# Nanobody variants against a Blautia Hpt domain-containing protein

The target is an Hpt domain-containing protein from Blautia.

Target sequence: MNLAECYGEMGADYQGTMQRLCSEKLIERIVLKFLEDPSFGQLQEGLEMHNHQQAFQAAHTLKGISQNLGFTKLGEASAELTDSLRKALDSTAYVQFEQVKSEYTTAIRTIEKYREGK

Starting nanobody (both chains numbered sequentially, with no antibody scheme): QVQLQESGGGLEQAGDSLRLSCAASGLPSGNALLGWFRQAPGKEREFVAYIRLISDYTYYTNSVKGRFTISRDNAKNTVYLQMNSLKPEDTAVYYCARQRPGVPGIIAEDYWYWGQGTQVTVSS

Here is the predicted structure of the unmutated complex.
């Protein structure tokens, strides 16, 4: 599986990301680095501990990283959650987190599959 | 506190199978790796396999691919290493380990928490 196919499998925007970053090697490096990013773990922990500030900061960071990498589905889910958390930590945020978790899981699994196939 | 306890080691003959268990506690993390490492006498610890706890994605070092399978219980507190077609070269102390966040998870330095180890000995 090549990098464009990796993006296609997760429904991400390879073309837009290539236009912004202008280097497939750079995109590959930052996509693989995403496996190491702590934002999702910090978001999950923040929600589990009812720590509104931690959850908001982590969701906002995950949104920014996802948008920079062209991870359209994860970026949109993270943006929706970030907007809700800006207002309050309530049941809406916990429901929206499940979509973030689903998209994050898909992205992580796809990137690992790409890395193993290299 | 994170606690890891390996079990299931023993003396086997070449070609036999053995199943190791790692009981893990104290770890509320969705995107972490639980890995198996091994250390033969006089050698450094070497990576064997990991499982990513959020997705159940598994990754293996080349020397064990097709022979070893990492899996976990639905209760998600125990990870297994099924070792088939054992060879004398598999003789080692086997450790389970929990990843520190934000690292690739394929070298020992990427792991914070370690079990005590369980001995696997494979005779020809």

All structures and binding effects here, however plausible, are computed rather than measured.

1. Q: What happens on changing the binder's tryptophan 112 to aspartate in CDR3?

A: The edit is predicted to improve binding, and this variant becomes the parent sequence. Neither side chain touches the target steadily. Elsewhere, the binder's Ser55 gains packing against target Arg109 while its Tyr57 leaves Lys113, but these shifts offer no clear explanation.

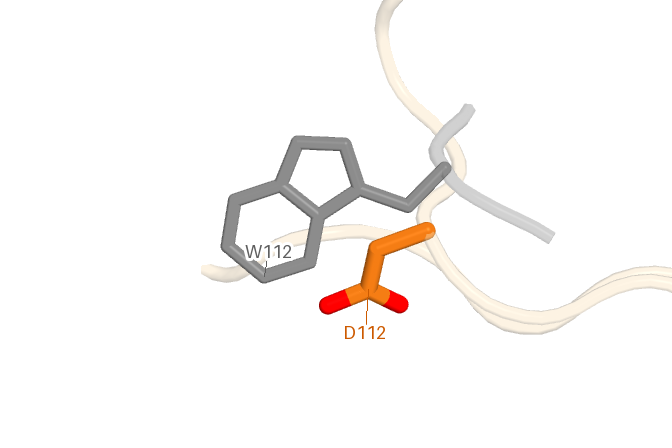
Tryptophan 112 to aspartate, with the old side chain gray and the new one orange; target residues, blue in close-ups, are too distant to appear. Dashes in these pictures mark polar contacts in a single prediction; the text follows the consensus of the predictions, so the two can differ.

2. Q: How does the binder fare with asparagine 31 to glycine in CDR1 and isoleucine 54 to threonine in CDR2?

A: The predicted effect is strongly negative, and the parent sequence stays. Asn31 hydrogen-bonds to the target's Leu35 backbone and Tyr104, while Ile54 rests against Phe40 and Tyr104. The variant cannot be placed reliably. Losing the amide or shrinking the hydrophobic side chain could be responsible.

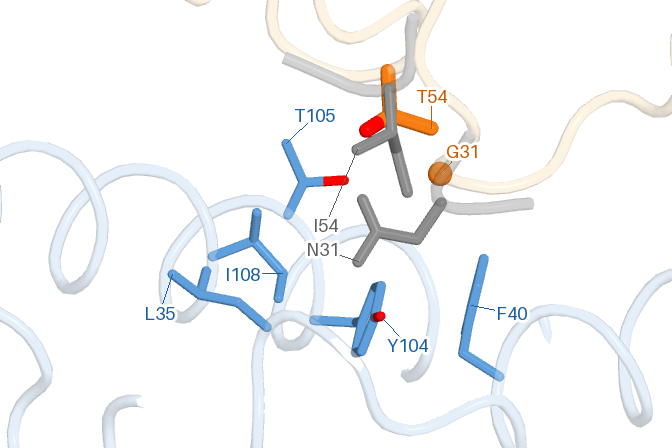
Asparagine 31 to glycine and isoleucine 54 to threonine, overlaid on the parent's pose near target Leu35, Phe40 and Tyr104.

3. Q: What about asparagine 31 to isoleucine, with glycine 102 to lysine in CDR3?

A: This pair is predicted to weaken binding greatly and is dropped, with no dependable pose. Isoleucine cannot make Asn31's side-chain hydrogen bonds. Gly102 only grazes target Glu36, and lysine, despite its complementary charge, may not fit there.

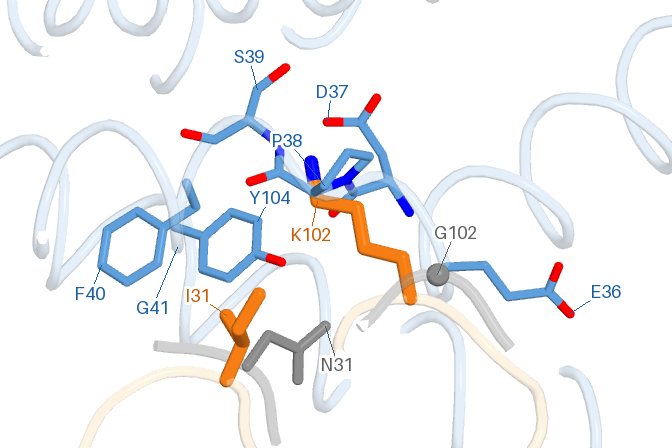
Asparagine 31 to isoleucine and glycine 102 to lysine, overlaid on the parent's pose near target Glu36, Phe40 and Tyr104.

4. Q: What follows from isoleucine 54 to leucine and tyrosine 57 to threonine, both in CDR2?

A: The variant is computed to be unfavorable and is not kept. Its pose is uncertain. Leucine is hydrophobic too, but branches differently and may fit target Phe40 and Tyr104 less well. Threonine probably cannot reproduce Tyr57's packing on target Glu112 and Glu116 or its hydrogen bond to Glu116.

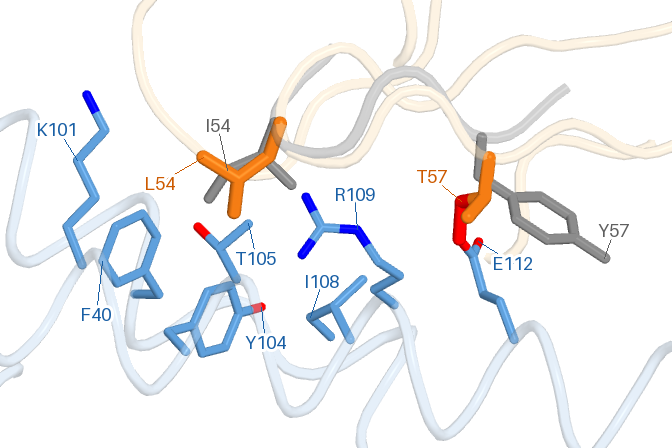
Isoleucine 54 to leucine and tyrosine 57 to threonine, with target Phe40, Tyr104 and Glu112.

5. Q: What is the effect of glycine 30 to threonine in CDR1, plus glycine 102 to alanine?

A: Together they are predicted to impair binding severely, so the parent sequence stands. Gly30 hydrogen-bonds through its backbone to target Gln44, and Gly102 brushes Glu36. No reliable pose emerges. Either loop may need glycine's small size or backbone freedom.

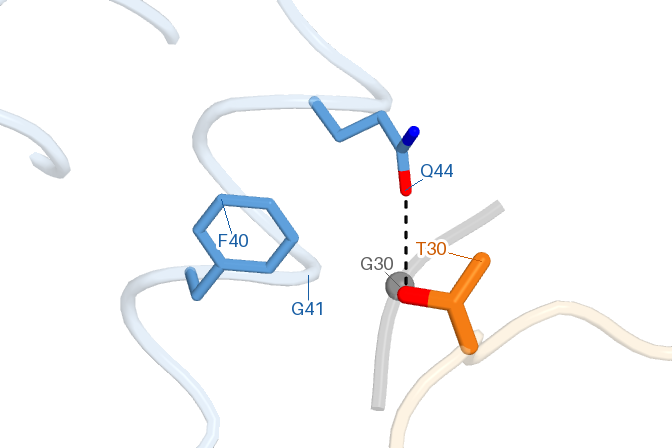
Glycine 30 to threonine, with target Phe40, Gly41 and Gln44.

6. Q: How do proline 28 to isoleucine in CDR1 and serine 55 to threonine in CDR2 perform?

A: They are predicted to strengthen binding, and both carry forward. Position 28 has no steady contact before or after. Ser55 packs only against target Arg109, whereas Thr55 also reaches Ile108 and Glu112 and hydrogen-bonds to the latter. A methyl group beside a hydroxyl plausibly suits this mixed surface, though neither edit is tested alone. The binder also gains packing from Leu27 to Glu45 and Ile54 to Thr105, and loses hydrogen bonds from Ser29 to Glu48 and Tyr57 to Glu116.

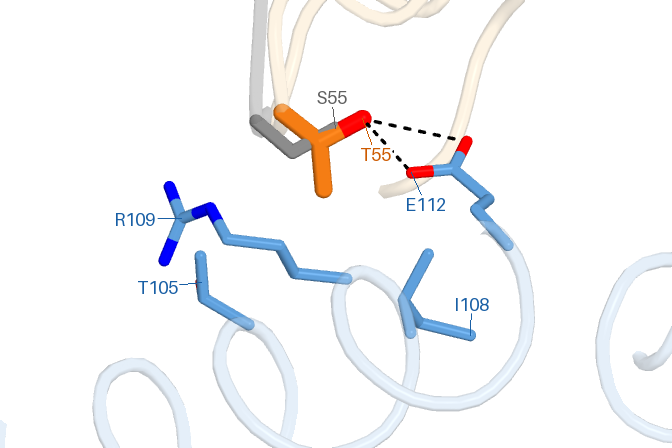
Serine 55 to threonine, with target Ile108, Arg109 and Glu112.

7. Q: What comes of arginine 52 to lysine in CDR2, with glycine 102 to alanine?

A: The combination is computed to be highly unfavorable and is discarded, lacking a trustworthy pose. In the parent sequence, Arg52 forms a salt bridge with target Glu112, close to the like-charged Arg115, and Gly102 now shares a backbone hydrogen bond with Glu36. Lysine keeps the charge but may lack the reach. Alanine 102, also present in variant 5, could equally be the cause.

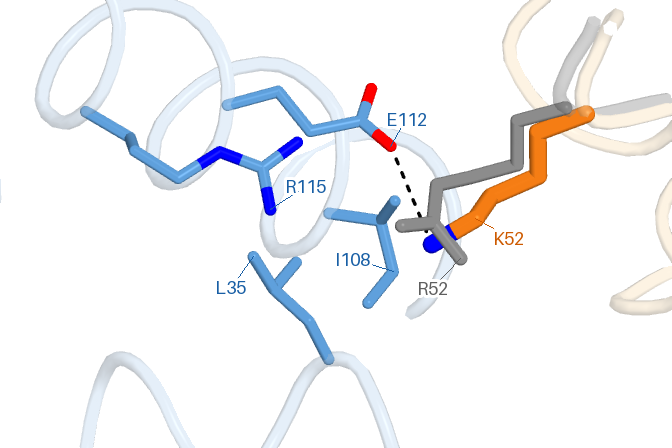
Arginine 52 to lysine, with target Leu35, Glu112 and Arg115.

8. Q: What happens with serine 29 to glutamine in CDR1 and isoleucine 107 to threonine in CDR3?

A: The predicted effect is positive, making this the new parent sequence. Ser29 packs against target Gln44, which Gln29 merely skims, and position 107 makes no lasting contact either way. The binder's Ile28 now lies against Glu45 and Glu48, while Leu27 leaves Glu45. Any benefit may therefore be indirect, through loop positioning.

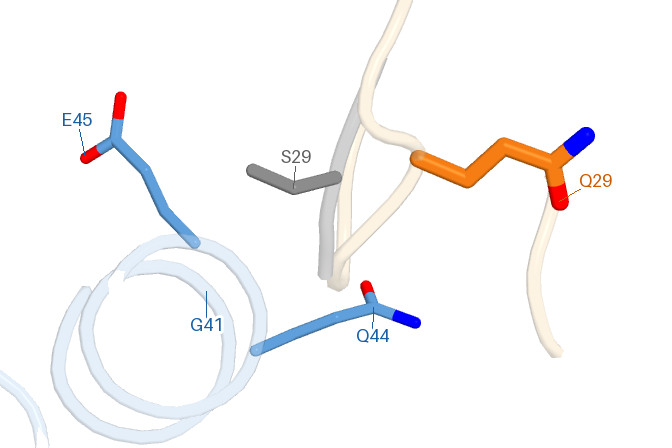
Serine 29 to glutamine, with target Gly41, Gln44 and Glu45.

9. Q: How does the binder respond to glutamine 29 to serine, with isoleucine 106 to valine in CDR3?

A: The variant is predicted to weaken binding sharply and is set aside. Like Gln29, Ser29 only skims target Gln44, now along with Gly41, and position 106 still has no steady contact. The binder's Ile28 leaves Glu45 and Glu48, and Tyr50 loses its hydrogen bond to Arg115. However, Leu27, Asn31 and Gly102 gain contacts with target Glu45, Ile108 and Leu35, respectively. This exchange does not explain so large a drop.

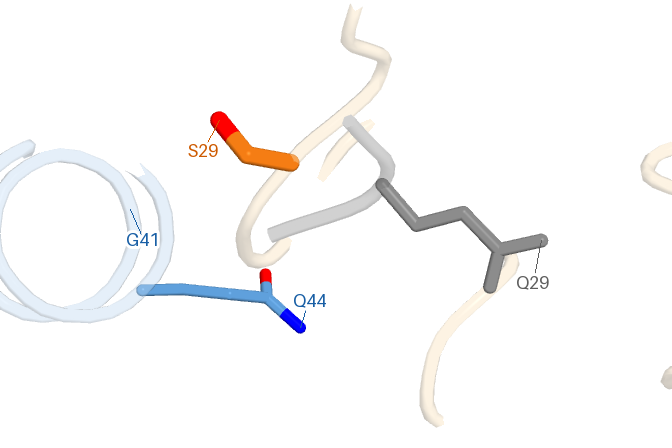
Glutamine 29 to serine, with target Gly41 and Gln44.

10. Q: What about asparagine 31 to arginine and isoleucine 54 to glutamine?

A: The predicted effect is very negative, and neither edit is kept. The variant has no credible placement. Arginine may be too long for Asn31's site by target Leu35 and Tyr104, and polar glutamine may poorly replace Ile54 against Phe40, Tyr104 and Thr105.

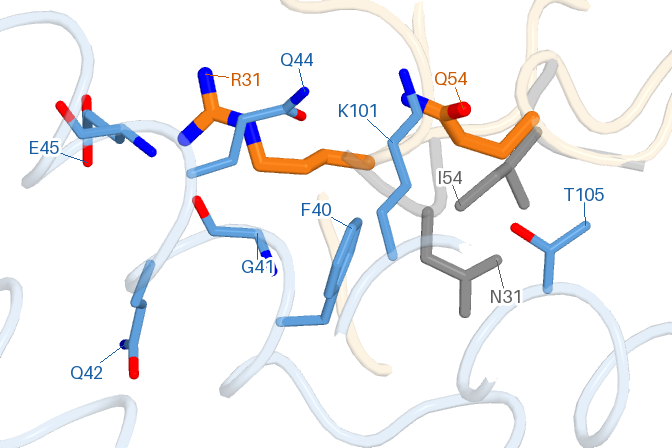
Asparagine 31 to arginine and isoleucine 54 to glutamine, overlaid on the parent's pose near target Phe40, Gln44 and Thr105.

11. Q: What results from glutamine 99 to arginine and tyrosine 111 to phenylalanine, both in CDR3?

A: The predicted effect is about neutral, so the parent sequence remains. Neither original residue has a steady contact, nor does Phe111, but Arg99 forms a salt bridge with target Glu36. The binder's Gln29 and Arg52 gain hydrogen bonds to the Gly41 and Leu35 backbones, and Leu27 meets Met49, while Ile28 leaves Glu45 and Glu48. A new salt bridge need not bring a net gain.

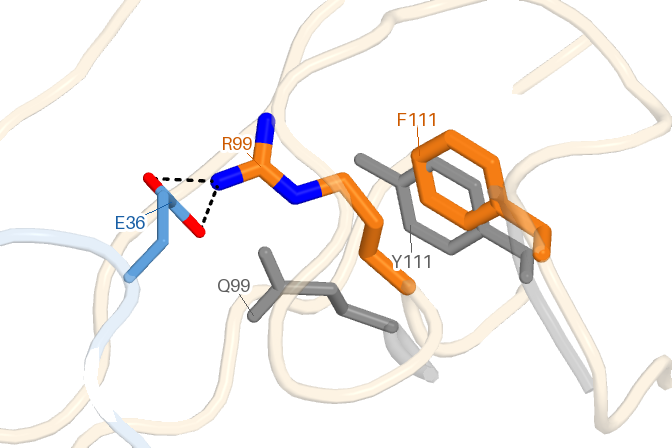
Glutamine 99 to arginine and tyrosine 111 to phenylalanine, with target Glu36.

12. Q: How does arginine 52 to lysine fare alongside tyrosine 57 to arginine?

A: This pairing is predicted to impair binding greatly and is dropped, with its pose unresolved. The binder's Arg52 and Tyr57 both contact target Glu112. Lysine may pair with it less well, and another positive charge near target Arg115 could be repelled. Lysine 52 recurs from variant 7, which casts suspicion on it without isolating it.

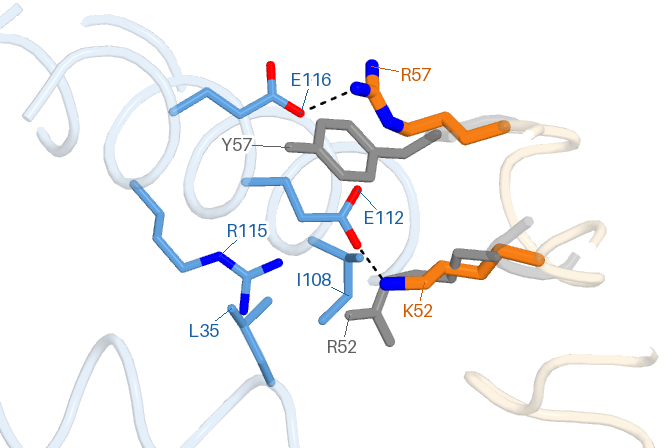
Arginine 52 to lysine and tyrosine 57 to arginine, with target Glu112, Arg115 and Glu116.

13. Q: What follows from asparagine 31 to valine and isoleucine 54 to methionine?

A: These edits are computed to be strongly unfavorable and are not retained. No dependable pose is found. Valine lacks Asn31's amide for bonding near target Leu35 and Tyr104, and flexible methionine may not match Ile54's compact fit against Phe40.

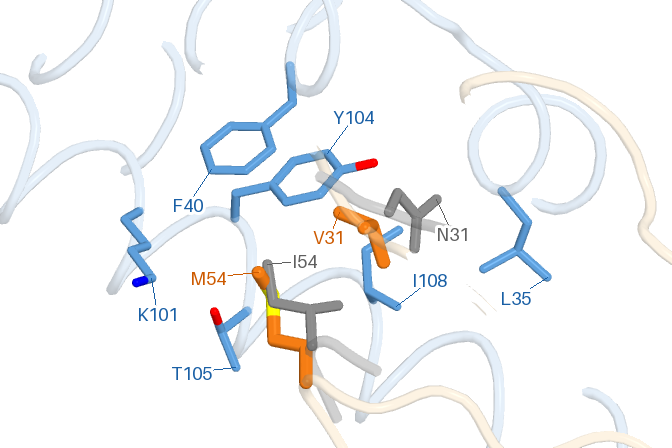
Asparagine 31 to valine and isoleucine 54 to methionine, with target Leu35, Phe40 and Tyr104.

14. Q: What does tyrosine 57 to glycine do alone?

A: Predicted binding is essentially unchanged, and the parent sequence stays. Tyr57's packing against target Glu112 dwindles to a light touch. The binder's Tyr59 gains packing on Arg115 and Arg52 bonds to the Leu35 backbone, while Ile28 leaves Glu45 and Glu48. The ring appears dispensable here, so its loss alone is unlikely to explain variant 12.

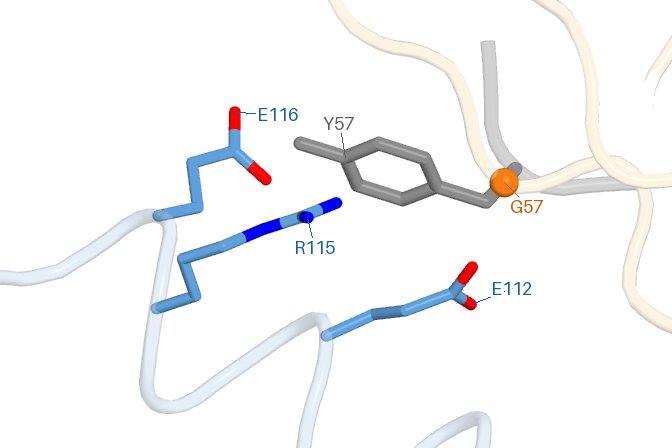
Tyrosine 57 to glycine, with target Glu112, Arg115 and Glu116.

15. Q: What is the effect of isoleucine 28 to tyrosine with arginine 52 to methionine?

A: The variant is predicted to weaken binding greatly and is discarded, without a reliable pose. Uncharged methionine cannot keep Arg52's salt bridge to target Glu112. Tyrosine may also be too bulky where Ile28 lies along Gln44, Glu45 and Glu48.

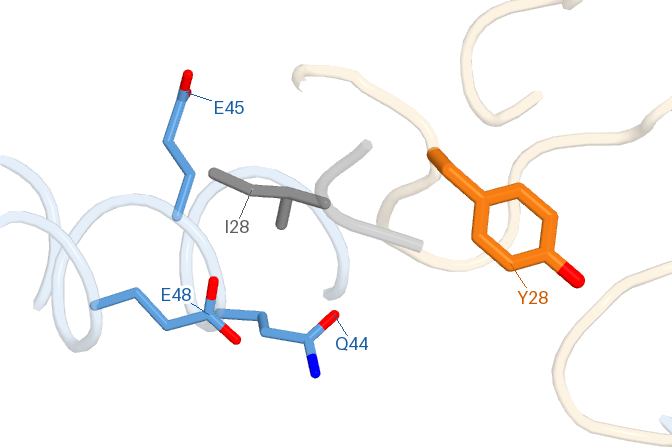
Isoleucine 28 to tyrosine, overlaid on the parent's pose near target Gln44, Glu45 and Glu48.

16. Q: How do asparagine 31 to leucine and glycine 102 to tyrosine perform?

A: Their predicted effect is strongly negative, leaving the parent sequence in place. The pose is again uncertain. Leucine resembles Asn31 in size but cannot replace its side-chain hydrogen bonding, and a ring at position 102 may crowd target Glu36.

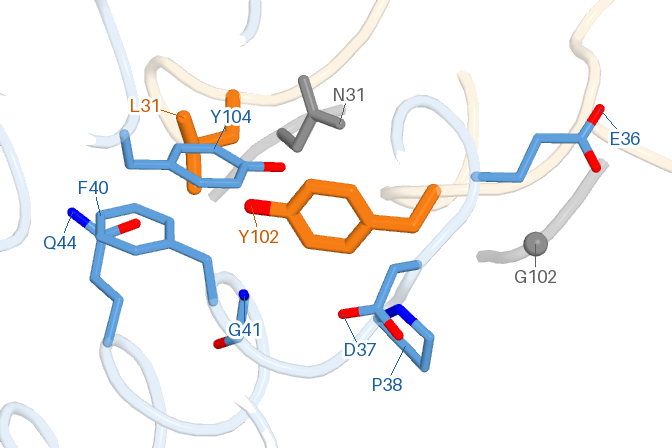
Asparagine 31 to leucine and glycine 102 to tyrosine, with target Glu36, Phe40 and Tyr104.

The best design is variant 8, carrying Ile28, Gln29, Thr55, Thr107 and Asp112. It is predicted to bind far better than the start, with moderate confidence in the modelled interface.

Final sequence: QVQLQESGGGLEQAGDSLRLSCAASGLIQGNALLGWFRQAPGKEREFVAYIRLITDYTYYTNSVKGRFTISRDNAKNTVYLQMNSLKPEDTAVYYCARQRPGVPGITAEDYDYWGQGTQVTVSS

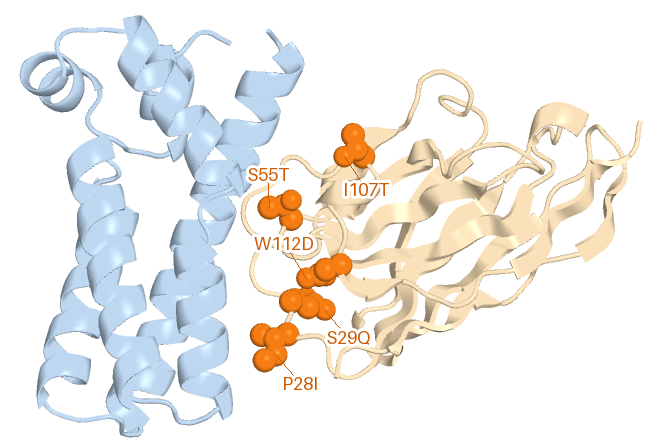
The final complex, with the target pale blue, the binder pale orange and side chains that differ from the start as orange spheres.

Against this helical surface, the predictions favor a binder anchored by CDR1 and CDR2. In CDR1, they favor a small amide at position 31 for target Leu35 and Tyr104, glycine at 30 bonding to Gln44, and isoleucine at 28, with glutamine beside it, along Gln44, Glu45 and Glu48. In CDR2, they favor isoleucine at 54 against target Phe40, Tyr104 and Thr105, with arginine at 52 and threonine at 55 engaging Glu112. The binder's Tyr50 bonds to target Arg115, though it is never varied, and the ring at 57 appears optional.

The predictions argue against replacing the binder's Asn31, Arg52, Ile54 or Gly102, even with similar residues, and more tentatively Gly30. All these replacements come in pairs of edits, so individual blame remains an inference. CDR3 positions without steady contacts can still matter: aspartate at 112 is computed to be favorable on its own, whereas the variant with valine at 106 is computed to be strongly unfavorable.